The target is a bacterial polymerase beta nucleotidyltransferase domain-containing protein.

Target (residues unprefixed): MPKNGATAFGLSDDTWLQIRQTLAQYPQIEQAILYGSRAKGNYKPGSDIDLTLKGAQLDMGLLGDIEQSLDDLLLPYEIDLSLYAQLNHAELTDHIDRVGQVIYQR

Starting antibody Fv (H: heavy, L: light, each numbered sequentially): VH: EVQLVESGGGLVKPGGSLRLSCAASGFTFSSYIMHWVRQTPEKRLEWVATINRILKNTYFPDSVKGRFTISRDNAKNSLYLQMNSLRAEDTAVYYCARLSRRGRDILSKYLDVWGQGTTVTVSS VL: DIVMTQTPLSLSVTPGQPASISCKSSQRYLEDGKEPFLNWYLQKPGQSPQLLIYYISNRASGVPDRFSGSGSGTDFTLKISRVEAEDVGVYYCMQILRGRLTFGGGTKVEIK

Co-folded model of the target and the binder:
Amino acid sequence: MPKNGATAFGLSDDTWLQIRQTLAQYPQIEQAILYGSRAKGNYKPGSDIDLTLKGAQLDMGLLGDIEQSLDDLLLPYEIDLSLYAQLNHAELTDHIDRVGQVIYQR
Amino acid sequence: EVQLVESGGGLVKPGGSLRLSCAASGFTFSSYIMHWVRQTPEKRLEWVATINRILKNTYFPDSVKGRFTISRDNAKNSLYLQMNSLRAEDTAVYYCARLSRRGRDILSKYLDVWGQGTTVTVSS
Amino acid sequence: DIVMTQTPLSLSVTPGQPASISCKSSQRYLEDGKEPFLNWYLQKPGQSPQLLIYYISNRASGVPDRFSGSGSGTDFTLKISRVEAEDVGVYYCMQILRGRLTFGGGTKVEIK
Repeated sequence: MPKNGATAFGLSDDTWLQIRQTLAQYPQIEQAILYGSRAKGNYKPGSDIDLTLKGAQLDMGLLGDIEQSLDDLLLPYEIDLSLYAQLNHAELTDHIDRVGQVIYQR
Repeated sequence: EVQLVESGGGLVKPGGSLRLSCAASGFTFSSYIMHWVRQTPEKRLEWVATINRILKNTYFPDSVKGRFTISRDNAKNSLYLQMNSLRAEDTAVYYCARLSRRGRDILSKYLDVWGQGTTVTVSS
Repeated sequence: DIVMTQTPLSLSVTPGQPASISCKSSQRYLEDGKEPFLNWYLQKPGQSPQLLIYYISNRASGVPDRFSGSGSGTDFTLKISRVEAEDVGVYYCMQILRGRLTFGGGTKVEIK
């Protein structure tokens, strides 16, 4: 399979590799799921990266550390990061369950 | 006052080792990504090493990878560069530099504070 | 590997006249319509480098409006509308791309 040099959900393979390698340094993350406009395919240039994390050992302190570690990648995108188990909005969780794309699996 | 002060430069023979230090003051050191940048006698600026905040991941260009190590001690507000297997082309002024924090402006990524530099000369 | 090529290598400018410095990257910027983090520094004689312009065209705090940056893709330009004696030094572009920091070779500006 040749490398996609253009995009996956509007981001390059190198960008996804950087994100996944960072997430892999946190063994508490079981999955990271992309949702929102990039997952639906209706994103615009510069759209945020909406990620939600699953993992029984994740908490808000660790979420903050993960956010800073992703910020350290110096990407020109805002990464909107959340814990799936902490979402209290049925429409959002239904959206994620319908259109979410697993971009990282432990 | 935000300050970075490098030390540990000197004359060393090829194949030798040297450890540089950078003392930070006037800011929360642990909240910043830190770099070493060197300036050759020809006045070229070259990135040498990066160390991140949380995971303390380190990054190097190929020219020094495997020979140089960067580390930080957040309790002492100090950044270090261990240089091994030194070569004549490593002769330079070595700067400690702080990367700006993102804050609310995701486009503000630049080296905002530089030290005065410490000179390393690799010569027989 | 990214190479940042600056031209000219040196400029000798009559005070009050304009100056223009080019910086060209050997590698394309990020896809998705984003530009790379492209910055400009000035190193005055005897000093460490200091930031002039960040992200192509934004002046750093305290930088006079005679300095301007522009460009896109792989081609970027720094302009000084009227060179003053205090503008003497070496100018560097710098790009951050995929975690790597790459400096241009420098452009020495002096007054004739």

All structures here are models, so read every effect on binding as computed rather than measured.

## Trial 1: Two CDR-L1 swaps

Swapping L:Tyr29 to Leu and L:Asp32 to Glu makes predicted affinity far lower. L:Tyr29 has no stable contact, but L:Asp32 forms a salt bridge with Arg38, hydrogen-bonds to the Gly46 backbone and touches Pro45 and Tyr77. Longer glutamate may misalign that network, though the variant cannot be reliably placed and neither swap is isolated. The start remains the parent sequence.

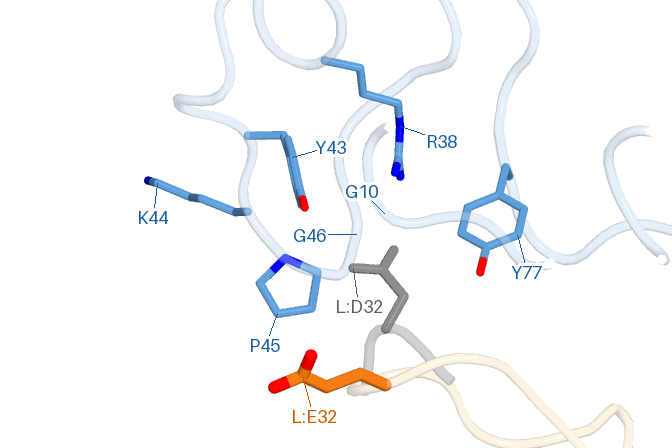
L:Asp32 to Glu near Arg38, Gly46 and Tyr77, with the old side chain gray, the new orange and target residues blue. Throughout, dashed lines are the polar contacts of just the one model drawn; the description keeps to bonds found in a majority of the models.

## Trial 2: L:Glu31 and L:Ile96

L:Glu31 to Gln with L:Ile96 to Thr is strongly disfavored by the calculation. The glutamate only grazes Ser12 and Tyr77, and the isoleucine grazes Leu74. Such faint contacts do not explain the loss, and the variant's binding geometry is uncertain.

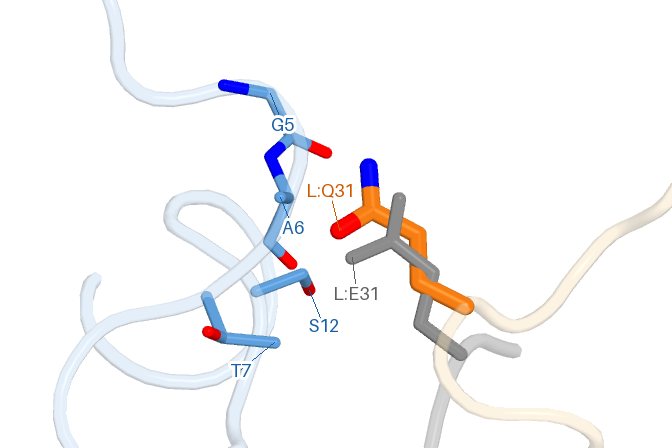
L:Glu31 to Gln near Thr7 and Ser12, overlaid on the parent's pose.

## Trial 3: H:Asn57 and L:Phe37

Combining H:Asn57 to Lys with L:Phe37 to Tyr underperforms badly in silico. H:Asn57 hydrogen-bonds to Gln25, while L:Phe37 rests against Leu74, Leu75 and Pro76. Lysine could break that bond, or tyrosine's hydroxyl could suit the nonpolar patch poorly; no dependable model distinguishes these possibilities.

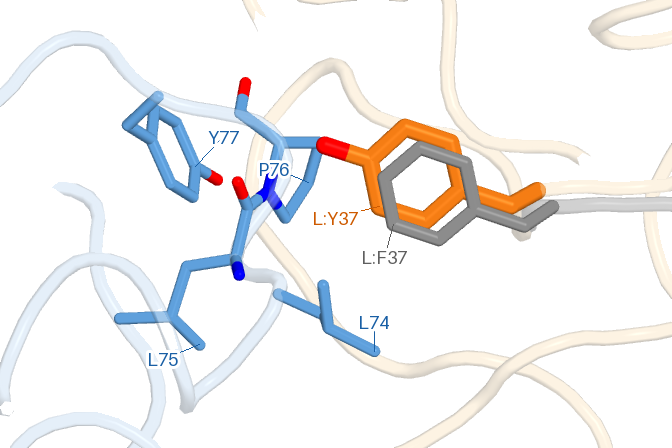
L:Phe37 to Tyr beside Leu74, Leu75 and Pro76.

## Trial 4: H:Ile33

With H:Ile33 to Arg, predicted affinity is lower. Isoleucine lies against Asp72, so a positive charge might look attractive, but no convincing complex emerges. Arginine may be too long for this space.

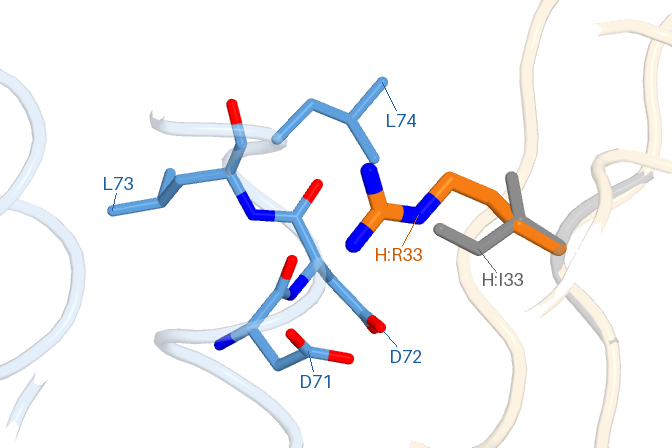
H:Ile33 to Arg near Asp72 and Leu74, overlaid on the parent's pose.

## Trial 5: H:Asn52

H:Asn52 to Gln is favored by the calculation and enters the parent sequence. Both amides touch Asp72, but glutamine also hydrogen-bonds to its backbone, plausibly because the extra methylene supplies the reach. Elsewhere, L:Glu31 gains a hydrogen bond to the Ser12 backbone.

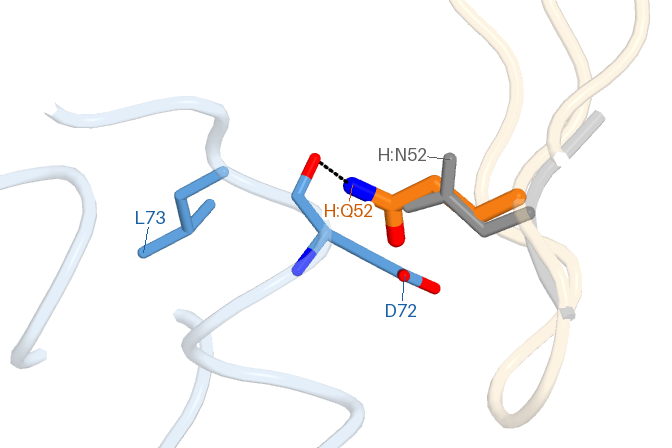
H:Asn52 to Gln beside Asp72 and Leu73.

## Trial 6: H:Arg53

Changing H:Arg53 to Ser gives higher predicted affinity, and the swap is kept. Arginine's salt bridges to Asp71 and Asp72 disappear, along with its bond to the Gln68 backbone. Serine instead hydrogen-bonds to Gln68 and Asp72, retaining the main-chain bond to Asp72, while H:Ile33 gains contact with Leu74. Short hydrogen bonds may suit this helix better than salt bridges from a flexible side chain.

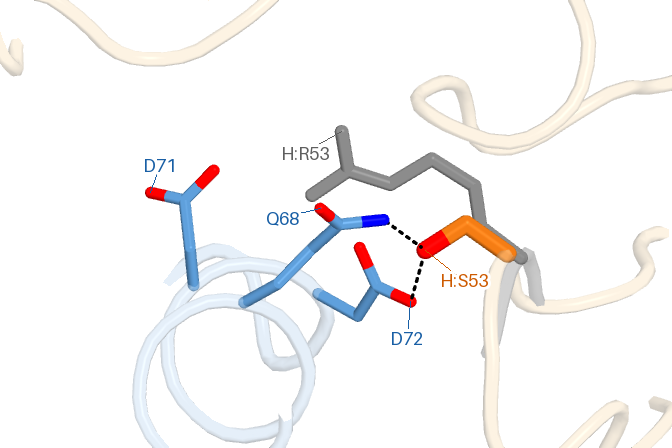
H:Arg53 to Ser beside Gln68, Asp71 and Asp72.

## Trial 7: H:Lys109

H:Lys109 to Leu leaves predicted affinity about the same and is not retained. Either side chain contacts Leu74. Nearby gains and losses may cancel: H:Arg101 acquires a salt bridge to Glu78 and H:Leu107 meets Pro76, while H:Ile106 leaves Tyr77 and Glu78.

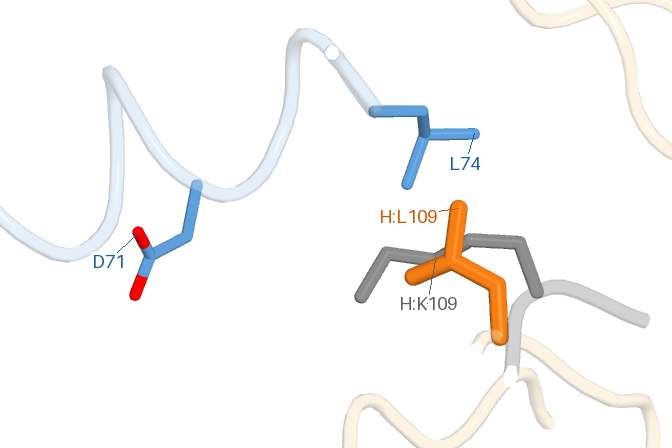
H:Lys109 to Leu near Asp71 and Leu74.

## Trial 8: Three heavy-chain swaps

Together, H:Ser53 to Arg, H:Arg102 to Ala and H:Ile106 to Thr are heavily disfavored by the calculation. H:Arg53 recovers its Asp72 salt bridge at the expense of serine's side-chain hydrogen bonds. H:Ala102 loses the salt bridge to Asp71, and H:Thr106 loses contact with Tyr77 and Glu78. This trial alone cannot apportion the damage.

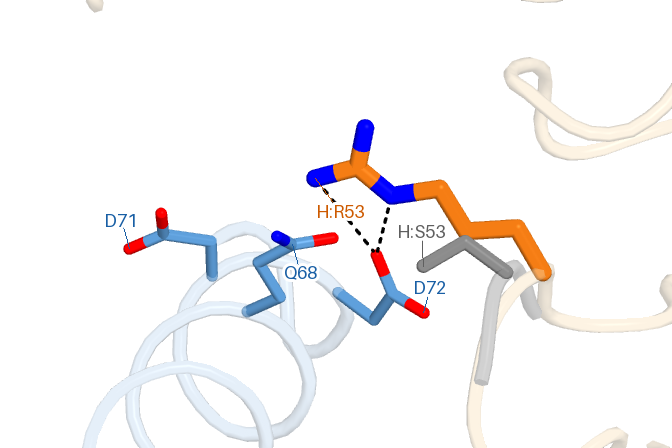
H:Ser53 to Arg beside Gln68, Asp71 and Asp72.

## Trial 9: H:Arg102 and H:Ile106

H:Arg102 to Gly plus H:Ile106 to Thr roughly ties in silico, so the parent sequence stands. The Asp71 salt bridge again disappears, and threonine merely brushes Glu78. These CDR-H3 contacts seem dispensable, which points toward H:Arg53 as trial 8's problem, although alanine and glycine need not behave alike.

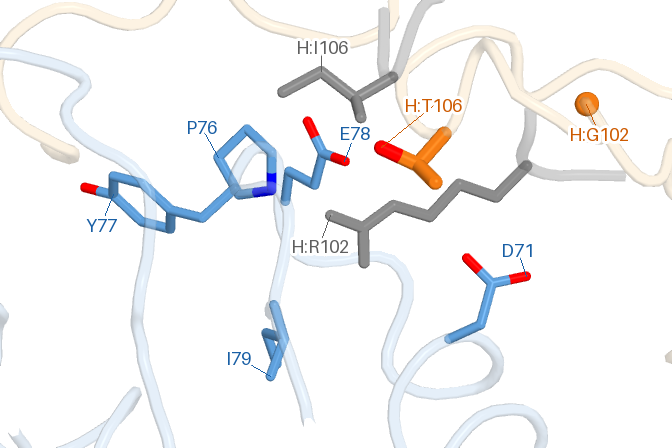
H:Arg102 to Gly and H:Ile106 to Thr near Asp71, Tyr77 and Glu78.

## Trial 10: H:Gln52 and H:Arg102

Pairing H:Gln52 to Arg with H:Arg102 to Asn underperforms in silico. H:Arg52 keeps contact with Asp72, bonds to its backbone and reaches Leu73, while H:Asn102 gives up Asp71. Since losing that salt bridge is tolerated in trial 9, the bulkier H:Arg52 is the likelier liability, despite its added contacts.

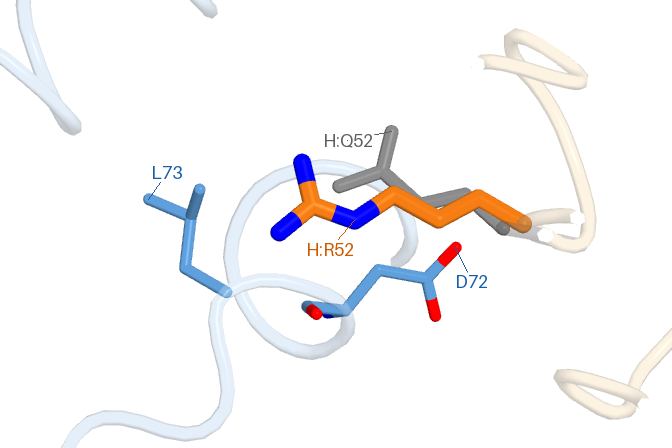
H:Gln52 to Arg beside Asp72 and Leu73.

## Trial 11: H:Ile54 and H:Arg102

For H:Ile54 to Gly with H:Arg102 to Asn, predicted affinity is higher, and both join the parent sequence. Isoleucine's contacts with Asp65 and Gln68 give way to a hydrogen bond from glycine's backbone to Asp72. H:Asn102 again has no lasting partner. Glycine may let CDR-H2 settle closer around Asp72, but its contribution is not isolated.

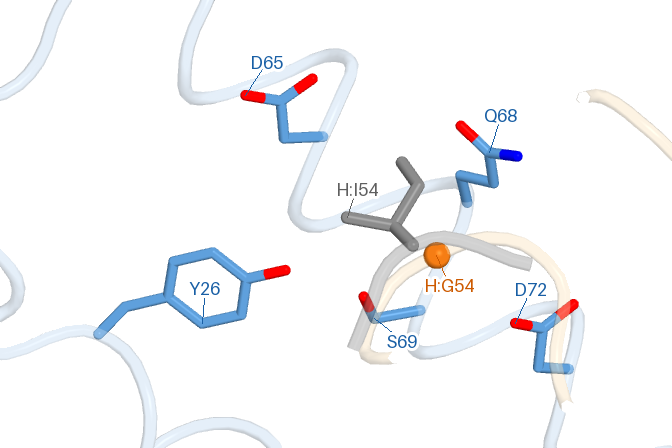
H:Ile54 to Gly near Asp65, Gln68 and Asp72.

## Trial 12: L:Lys34

L:Lys34 to Leu is essentially neutral in the calculation and is not adopted. Leucine keeps the contacts with Pro76 and Tyr77 and adds Pro45 and Gly46, but forfeits lysine's hydrogen bond to the Pro76 backbone. That looks like an even trade.

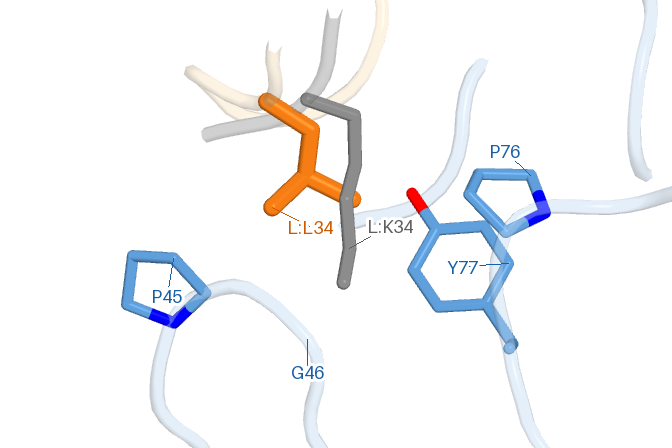
L:Lys34 to Leu among Pro45, Gly46, Pro76 and Tyr77.

## Trial 13: Swaps in three loops

The combination of H:Lys109 to Tyr, L:Lys34 to Leu and L:Gly99 to Asn outperforms in silico and becomes the parent sequence. Tyrosine takes over the Leu74 contact, and L:Leu34 repeats its trade. L:Asn99 hydrogen-bonds to the Asp72 backbone, where glycine had no persistent contact. Since L:Leu34 alone is neutral, the gain plausibly involves the aromatic ring, the new amide or the swaps acting together.

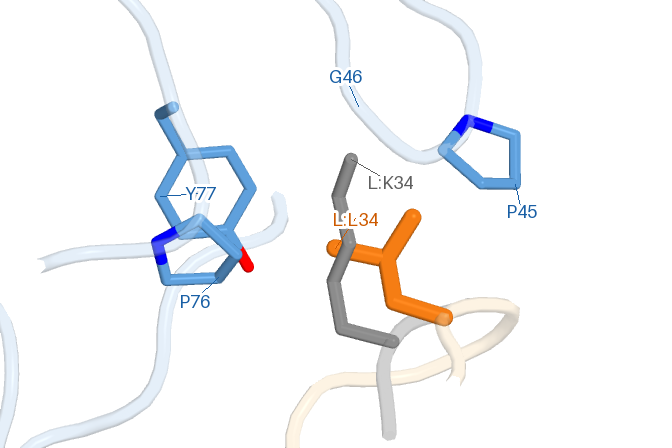
L:Lys34 to Leu in this combination, beside Pro45, Gly46, Pro76 and Tyr77.

## Trial 14: H:Gln52

With H:Gln52 to Arg alone, predicted affinity is much lower, so glutamine stays. It fits against Asp72 and bonds to its backbone, whereas the arginine variant has no trustworthy placement. Crowding is a reasonable guess, consistent with trial 10.

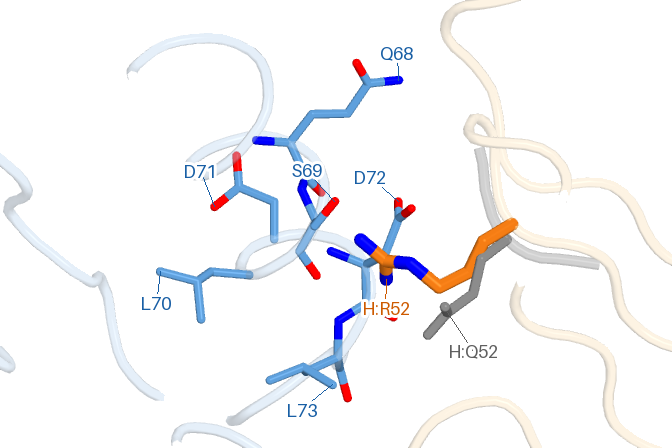
H:Gln52 to Arg near Asp72 and Leu73, overlaid on the parent's pose.

## What the predictions favor

The best design comes from trial 13, with predicted affinity far above the start. It carries H:Gln52, H:Ser53, H:Gly54, H:Asn102, H:Tyr109, L:Leu34 and L:Asn99.

Final sequence: VH: EVQLVESGGGLVKPGGSLRLSCAASGFTFSSYIMHWVRQTPEKRLEWVATIQSGLKNTYFPDSVKGRFTISRDNAKNSLYLQMNSLRAEDTAVYYCARLSRNGRDILSYYLDVWGQGTTVTVSS VL: DIVMTQTPLSLSVTPGQPASISCKSSQRYLEDGLEPFLNWYLQKPGQSPQLLIYYISNRASGVPDRFSGSGSGTDFTLKISRVEAEDVGVYYCMQILRNRLTFGGGTKVEIK

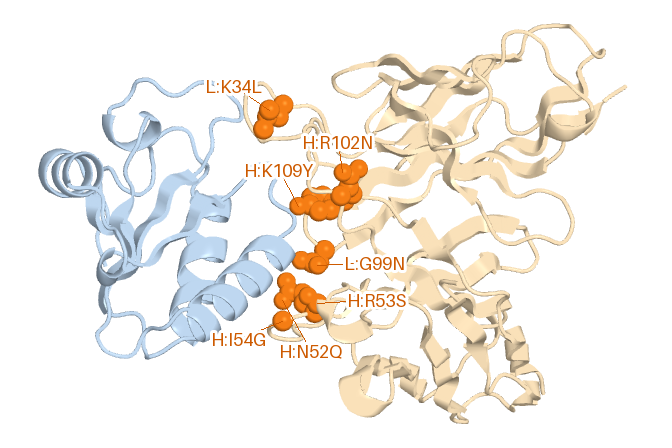
The final complex, with the target pale blue, the binder pale orange and side chains that differ from the start as orange spheres.

The predictions favor surrounding the target's Asp72 with neutral hydrogen-bond donors. H:Gln52 and L:Asn99 reach its backbone, while the small H:Ser53 and H:Gly54 offer a hydroxyl and main-chain groups.

The adjoining Leu74 to Tyr77 loop takes mostly nonpolar or aromatic partners: H:Ile33, H:Leu99 and H:Tyr109 at Leu74, and H:Leu107, L:Tyr29, L:Leu34 and L:Phe37 at Pro76. Around these, H:Leu55 meets Tyr26, L:Glu31 bonds to Thr15 and Tyr77, and L:Arg98 pairs with Asp14.

Although the site is acidic, the calculations disfavor arginine at H:33, H:52 and H:53, and the H:Arg102 salt bridge appears optional. They also argue against the paired swaps of trials 1 to 3, conservative as several of them look.